# Interface edits in a nanobody designed against a PilT protein domain protein

Target, a PilT protein domain protein from Pseudomonadota: MLIICDTHILLFWADCRERLTITAQQAVEHGLTDGKLACAAISFWEIALLFRKNRLVLPAQHTSASYMDDIVMSLELQILSITPAIAALAESGIIPHDDPGDRLIAATAIAHQAPLITADKKLHSIPGLRCIW

Starting binder, a 122-residue nanobody (VHH): QVQLQESGGGLVQAGGSLRLSCAASGTDFSSNPFGWYRQAPGKERELVASITSDGRASYADSVKGRFTISRDNAKNTVYLQMNSLKPEDTAVYYCAVQDMDGPSISGWYLYWGQGTQVTVSS

Predicted starting complex, target first:
């Protein structure tokens, strides 16, 4: 069973692991051990956007792409694409969230029947979505 | 309110050393990454060093081997030790913190200090 990381989980793991709860940290470590960690592809666009808007301190010798490549390598992430079914689900009204990126991440987790590691409490109440935090 | 205050700048001869300090308040210091940036006259601000919350450092090629970033969580202070200074290092140096408070990354922000002048004479 895949375990899907929300965008902020990737950034916490990379730069500030103290912000992960013990439960979230254990879920990341368990998924890494089993080779079951994944993320939605939209998460990389979100990180690149933070970089472009000067809202993220990257390691000085990295581009946003090389920074994200290191995260993928260190967590052995499977990268889950946005299929037509996932896109339709994200915009079906079943995921009441203001941010389209978060709707896509939630829809990806629902479509893969996978738990989502996320601190976003708005996602914890979505039917069909199991959240870890 | 996040507040960053830099100190330790000044005039130094080429080959000399300076240590910059950045005192932080109003943020969860031990949980946030920090960076030192510099801006020379007529140039864009550039990142020269960064440090994760658990102390992992990264450096721009132009300063690697000469500059060392560090943090002291007990004093809520980030340091930049600058050795073997060159005239090209002359700039205003700024401290910045990545405030990662909250689950929405759209609300994350980079906060800046006022800067401290470093002048390296030949």

The site on the target comprised a largely helical stretch from Thr7 to Arg19, helix residues Glu46, Ile47 and Leu50, a loop from Asn54 to Gln61, and loop residues Ala119 and Asp120. Numbering is sequential along each chain, with no antibody scheme applied.

All structures and binding outcomes here were computed, and none was measured. Each mutant was built from the best design so far, the incumbent, and compared with it. Edited positions always belong to the binder.

## Ser53Gln and Leu110His

Ser53 in CDR2 hydrogen-bonded to target Asp15 and Glu18 and lay against Cys16, while Leu110 in CDR3 rested on target Asn54 and Val57. Predicted affinity decreased sharply, and the edits were discarded. The mutant had no reliable binding pose. Glutamine may have been too long for the close-fitting serine site, but either edit could have been responsible.

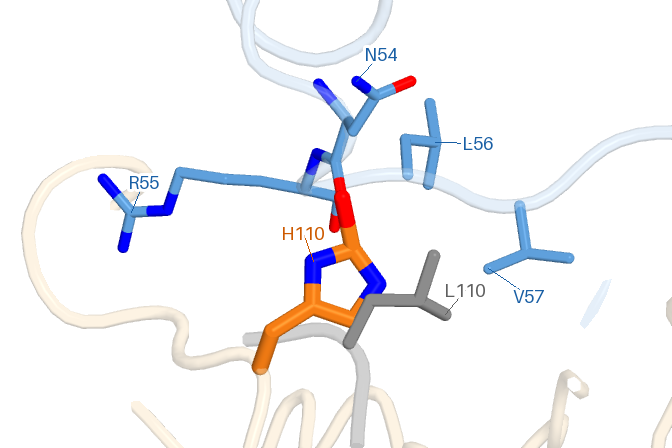
Leu110His near target Asn54, Arg55, Leu56 and Val57, with the old side chain gray, the new one orange and target residues blue. Dashes in these pictures mark polar contacts in a single prediction; a bond that most other predictions lack is treated as absent in the text.

## Ile105Pro and Trp108Phe

Both positions lie in CDR3, where Ile105 contacted target Thr7, His8, Glu46 and Leu50, and Trp108 covered target His8, Leu11 and Phe12. The pair caused a large decrease in predicted affinity and was dropped. No dependable complex emerged. Proline restricts the backbone and phenylalanine is smaller than tryptophan, so either could have loosened this hydrophobic cluster.

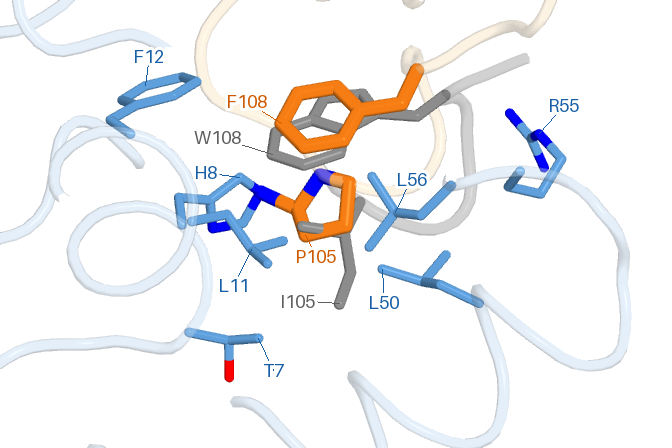
Ile105Pro and Trp108Phe with target Thr7, His8, Leu11, Phe12 and Leu50.

## Phe34Pro

Phe34 in CDR1 only grazed target Val57. With proline there, predicted affinity decreased steeply, and the incumbent stood. The binder could not be placed with confidence. So marginal a contact does not explain the loss, which more likely reflected damage to the nanobody's own packing or backbone.

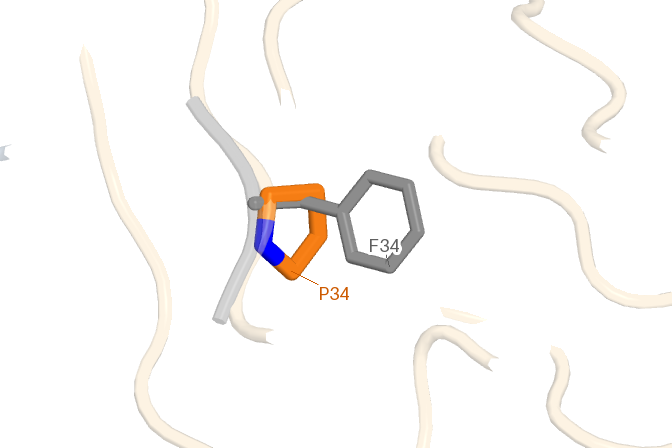
Phe34Pro, with no target residue near enough to draw.

## Ser30Thr and Asp101Asn

Ser30 in CDR1 made glancing contact with target Glu18, as did Asp101 in CDR3 with target Arg19. Predicted affinity was essentially unchanged, so neither edit was kept. Both new residues stayed peripheral, which probably explains the tolerance, although binder Gln98 lost its hydrogen bond to the target Arg55 backbone.

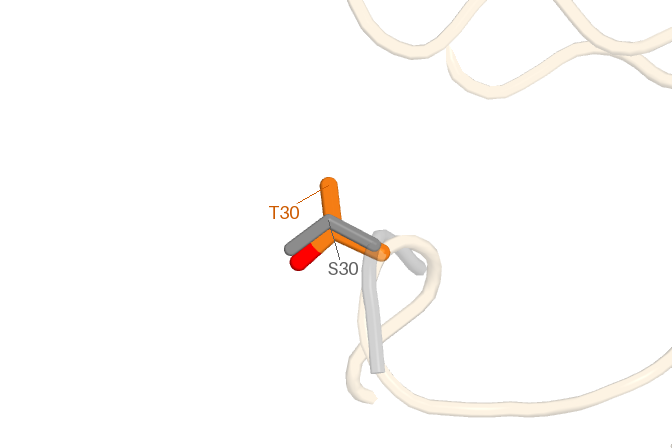
Ser30Thr, with no target residue within drawing range.

## Ser31Leu and Gln98Ser

Ser31 in CDR1 touched target Arg19 and bonded to it through its own backbone. Gln98 in CDR3 hydrogen-bonded to the target backbone from Arg55 to Val57 and leaned on Leu56 and Val57. Predicted affinity increased, and this mutant became the incumbent.

Leu31 kept the backbone bond and lay against both target Glu18 and Arg19, whose long side chains offer nonpolar surface below their charged tips. Ser98 gave up the glutamine's hydrogen bonds but still touched target Leu56, which binder Met100 now reached in place of its packing on Arg19. Improved packing plausibly outweighed the lost bonds and a new proximity between binder Asp54 and the similarly charged target Glu18. Neither edit was tested alone.

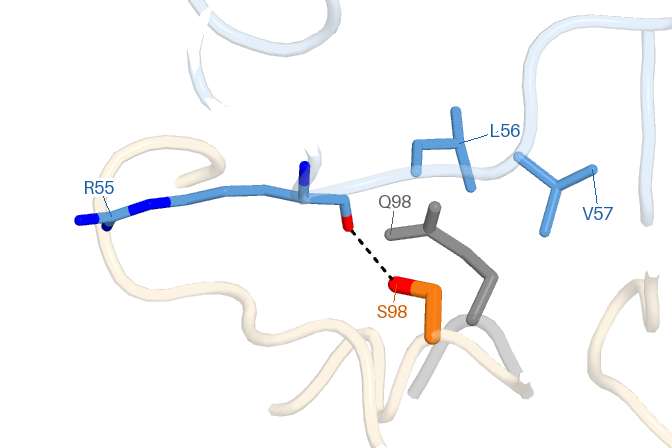
Gln98Ser beside target Arg55, Leu56 and Val57.

## Pro103Leu

Pro103 in CDR3 sat against target His8, Ala119 and Asp120, with a backbone hydrogen bond to His8. The edit left predicted affinity about level and was not adopted. Leu103 retained only the Ala119 contact, but binder Trp108 gained a backbone bond to target Arg55 and packing on Leu56. The loop appeared to trade one set of contacts for another.

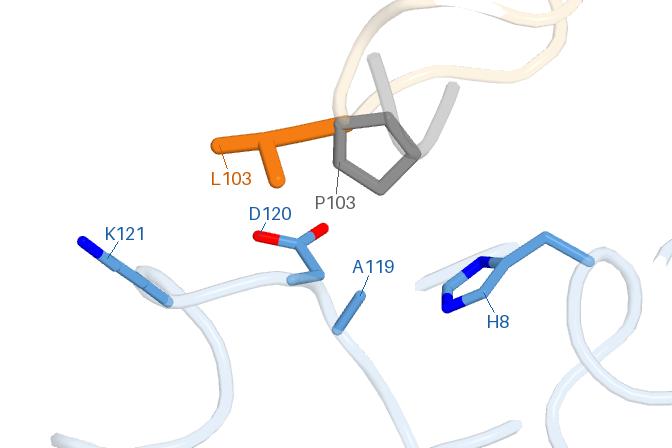
Pro103Leu with target His8, Ala119, Asp120 and Lys121.

## Leu110Gln

In the incumbent, Leu110 lay against target Asn54 and Arg55. A large decrease in predicted affinity followed, and leucine was retained. No trustworthy pose was obtained. With the rest of CDR3 as it was, glutamine may have given up the leucine's packing without being positioned to form hydrogen bonds in return.

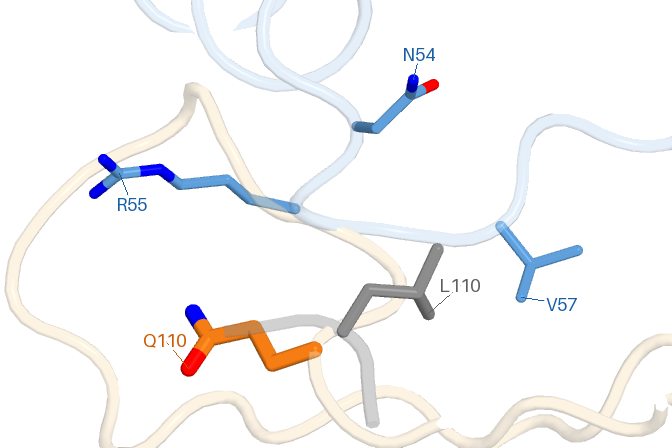
Leu110Gln overlaid on the earlier design's pose, near target Asn54, Arg55 and Val57.

## Arg56Ser and Pro103Val

Arg56 in CDR2 hydrogen-bonded to the target Ala14 backbone, though it lay near the positive target Arg17. Pro103 held its contacts with target His8, Ala119 and Asp120. Predicted affinity decreased greatly, and both edits were rejected. The complex was too uncertain to inspect. The earlier tolerance of Leu103 casts some suspicion on the loss of the arginine's reach, but branched valine could also have distorted CDR3.

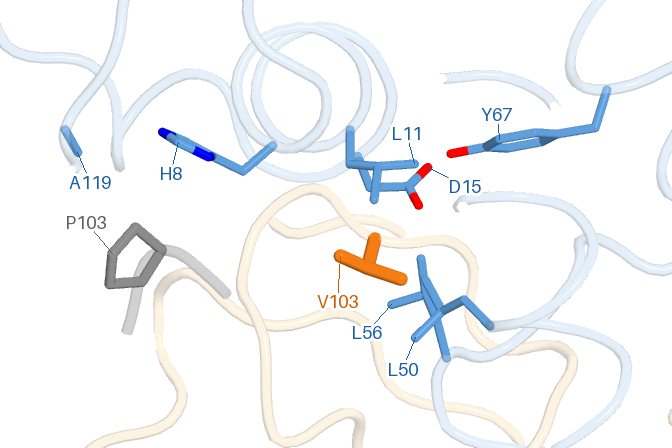
Pro103Val laid onto the earlier design's pose, with target residues including His8, Leu11 and Ala119.

## Gly35Ala

Gly35 in CDR1 made minimal contact with target Val57. Adding a methyl group decreased predicted affinity, so glycine stayed. Ala35 did pack against Val57, but the added contact probably amounted to crowding where the target loop approached the nanobody closely.

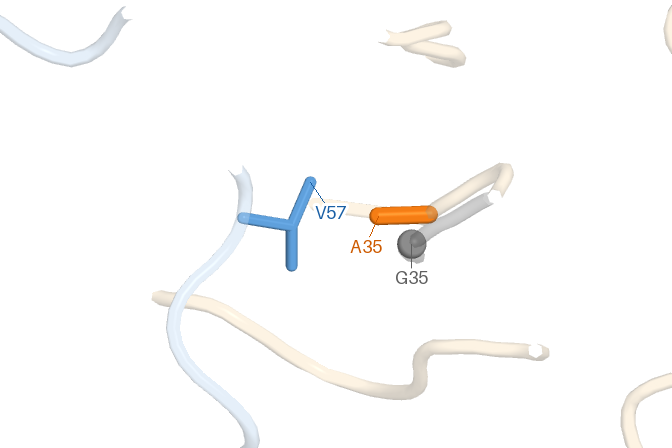
Gly35Ala next to target Val57.

## Leu110Pro

This edit placed proline at the CDR3 position where leucine met target Asn54 and Arg55. The mutant showed a severe decrease in predicted affinity and was set aside. It adopted no convincing pose. Proline lacks a backbone NH and has little reach, so it may have both bent the loop and withdrawn from the target.

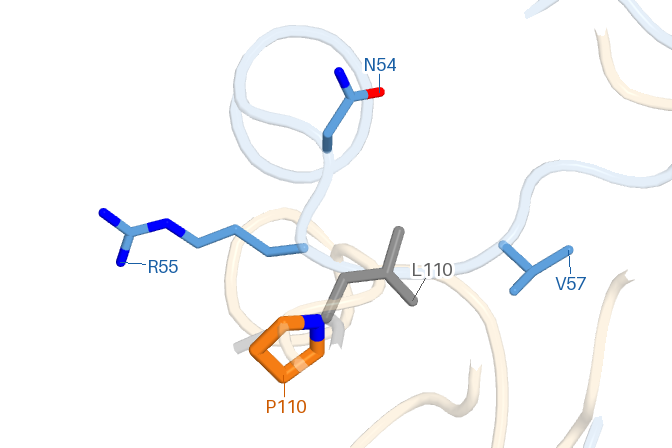
Leu110Pro superposed on the earlier design's pose, with target Asn54, Arg55 and Val57.

## Ser104Tyr and Trp108Glu

Ser104 in CDR3 only brushed target Asp99, whereas Trp108 packed against target His8, Leu11, Phe12 and Leu50. Together the edits decreased predicted affinity drastically, and the incumbent was unchanged. The binding mode was unresolved. A carboxylate would be a poor match for that largely nonpolar patch, although the bulky tyrosine may also have interfered.

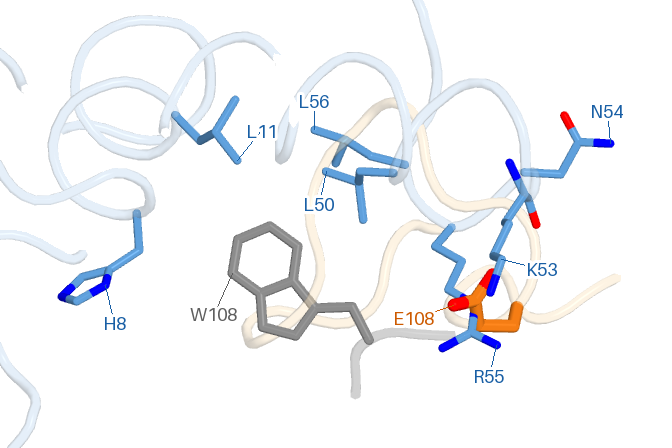
Trp108Glu placed on the earlier design's pose, with target residues including His8, Leu11, Leu50 and Leu56.

## Leu31Val and Arg56Leu

Leu31 covered target Glu18 and Arg19 and made a backbone bond to the latter, while Arg56 bonded to the target Ala14 backbone. The decrease in predicted affinity was large, and neither edit survived. No pose could be trusted. Valine has less reach than leucine, and a leucine side chain cannot replace the arginine's hydrogen bond, but the two effects were not separated.

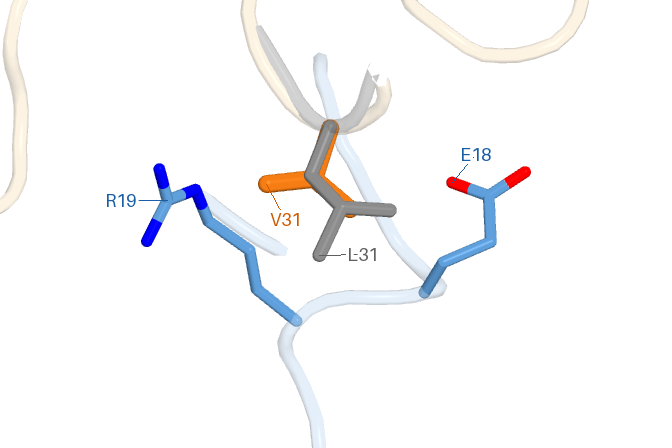
Leu31Val set onto the earlier design's pose, beside target Glu18 and Arg19.

## Leu31Ser and Met100Leu

The first edit restored the original residue opposite target Glu18 and Arg19. The second replaced a CDR3 methionine that contacted target Phe12, Cys16 and Leu56. Predicted affinity decreased, and the incumbent remained.

Ser31 kept only its packing on target Arg19. Leu100 touched target Phe12, Cys16 and Arg19 and made a backbone bond to Arg19, but neither it nor binder Ser98 contacted target Leu56. Reduced nonpolar contact was a likely cause, even though the like-charge pairings of binder Asp54 and Arg56 disappeared.

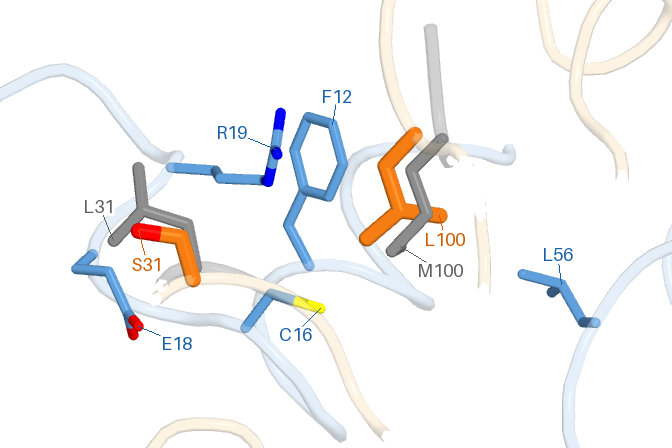
Leu31Ser and Met100Leu with target Phe12, Cys16, Glu18, Arg19 and Leu56.

## Met100Ala and Ser106Asn

Met100 lay among target Phe12, Cys16 and Leu56, and Ser106, also in CDR3, made a backbone hydrogen bond to target Arg55. This combination decreased predicted affinity and was not carried forward.

Ala100 offered only a backbone bond to target Arg19, and Asn106 scarcely reached target Arg55. Binder Asn32 also lost its bond to target Arg19, and binder Ile105 left target His8. Gains elsewhere, including a salt bridge from binder Asp99 to target Arg19, apparently did not compensate.

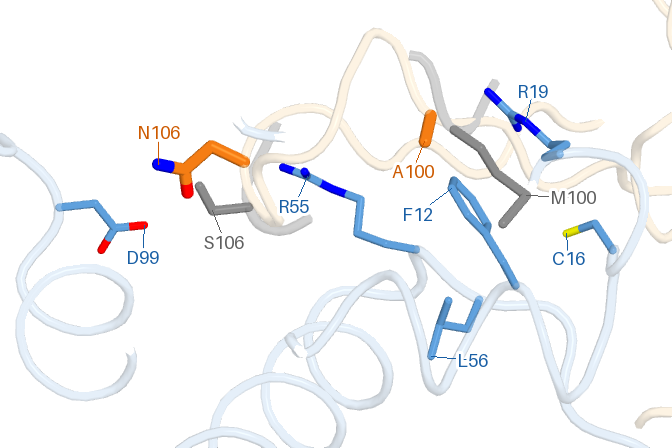
Met100Ala and Ser106Asn with target residues including Phe12, Cys16, Arg19, Arg55 and Leu56.

## Gly35Asn

Here asparagine replaced the glycine that lightly touched target Val57. Predicted affinity decreased by a wide margin, and glycine was again kept. Asn35 and binder Tyr37 both packed on Val57, and binder Asp61 gained a hydrogen bond to target Gln61. The order of glycine, alanine and asparagine nevertheless suggested that position 35 had little room, particularly for a polar group facing valine.

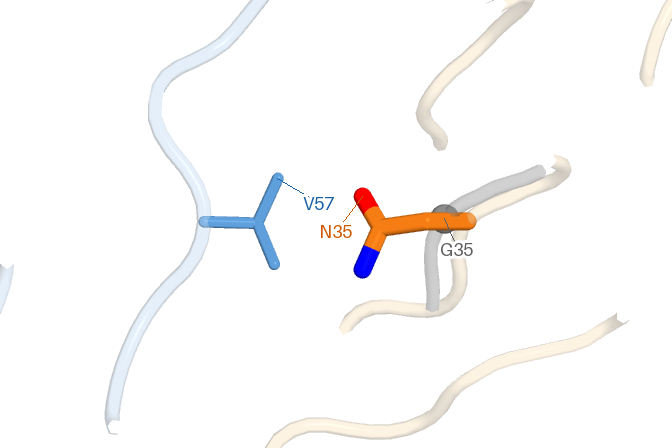
Gly35Asn facing target Val57.

## Gly107Ser and Leu110Gln

Gly107 in CDR3 just reached target Arg55, and Leu110 rested on target Asn54 and Arg55. The result was a large increase in predicted affinity, and the mutant replaced the incumbent.

Gln110 kept the packing on Arg55 and added a hydrogen bond to the target Val57 backbone, while Ser107 remained at the margin. In CDR2, binder Ser53 moved its bonds from the target Asp15 backbone to that residue's side chain and released target Glu18. Binder Arg56 gained a bond to the Asp15 backbone.

Leu110Gln alone had been strongly unfavorable in the same background, so its predicted effect depended on Ser107. Serine may have restricted the loop to a shape that presented the glutamine to the target. Gly107Ser was not tested alone.

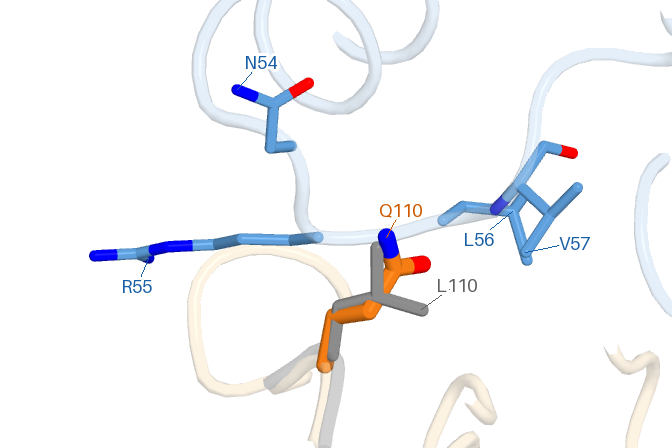
Leu110Gln alongside target Asn54, Arg55, Leu56 and Val57.

## Asp99Asn

Binder Asp99 in CDR3 had no persistent contact with the target. Removing its charge increased predicted affinity, and the mutant became the incumbent. Asn99 only skimmed target Arg55, but binder Gln110 gained a hydrogen bond to the target Asn54 backbone. The benefit was probably indirect, arising from a small adjustment of the loop.

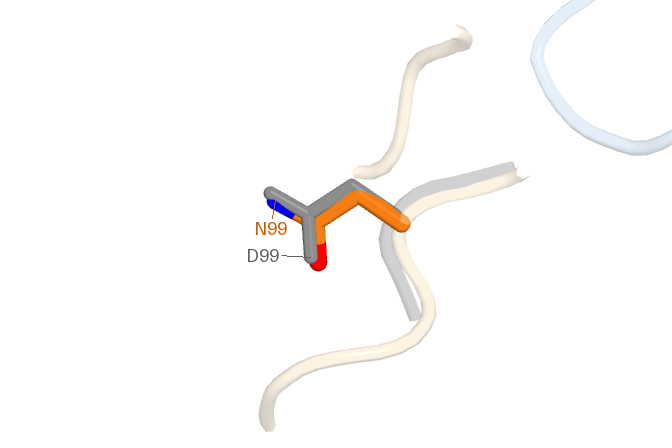
Asp99Asn, with no target residue close enough to show.

## The resulting design

The best design carried Ser31Leu, Gln98Ser, Asp99Asn, Gly107Ser and Leu110Gln. Its predicted affinity was far higher than that of the starting binder, and its interface was modelled with confidence.

Final sequence: QVQLQESGGGLVQAGGSLRLSCAASGTDFSLNPFGWYRQAPGKERELVASITSDGRASYADSVKGRFTISRDNAKNTVYLQMNSLKPEDTAVYYCAVSNMDGPSISSWYQYWGQGTQVTVSS

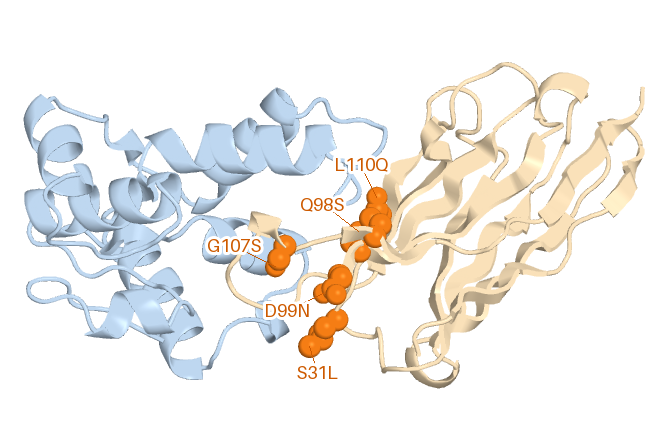
The whole final complex, with the target pale blue, the binder pale orange and the side chains that differ from the start as orange spheres.

## What the predictions favored at this target

The predictions favored large hydrophobic CDR3 side chains over target His8, Leu11, Phe12, Leu50 and Leu56. Binder Met100, Ile105 and Trp108 supplied them, with Pro103 at the edge near target Ala119. Every mutant that altered one of those large residues fared worse, although each carried a second edit.

Around this core, the target offered backbone groups for hydrogen bonding. Binder Ser53 and Arg56 engaged the target's Ala14 to Cys16 segment, while binder Ser58, Ser98, Ser106 and Gln110 bonded along the target's Asn54 to Gln61 loop. The favored design also had leucine at binder position 31, against target Glu18 and Arg19, and neutral asparagine at 99.

The predictions argued against a side chain at binder position 35, proline at 34 or 110, and mutants that removed binder Arg56. They favored glutamine at 110 only together with serine at 107, so those positions are best designed as a pair.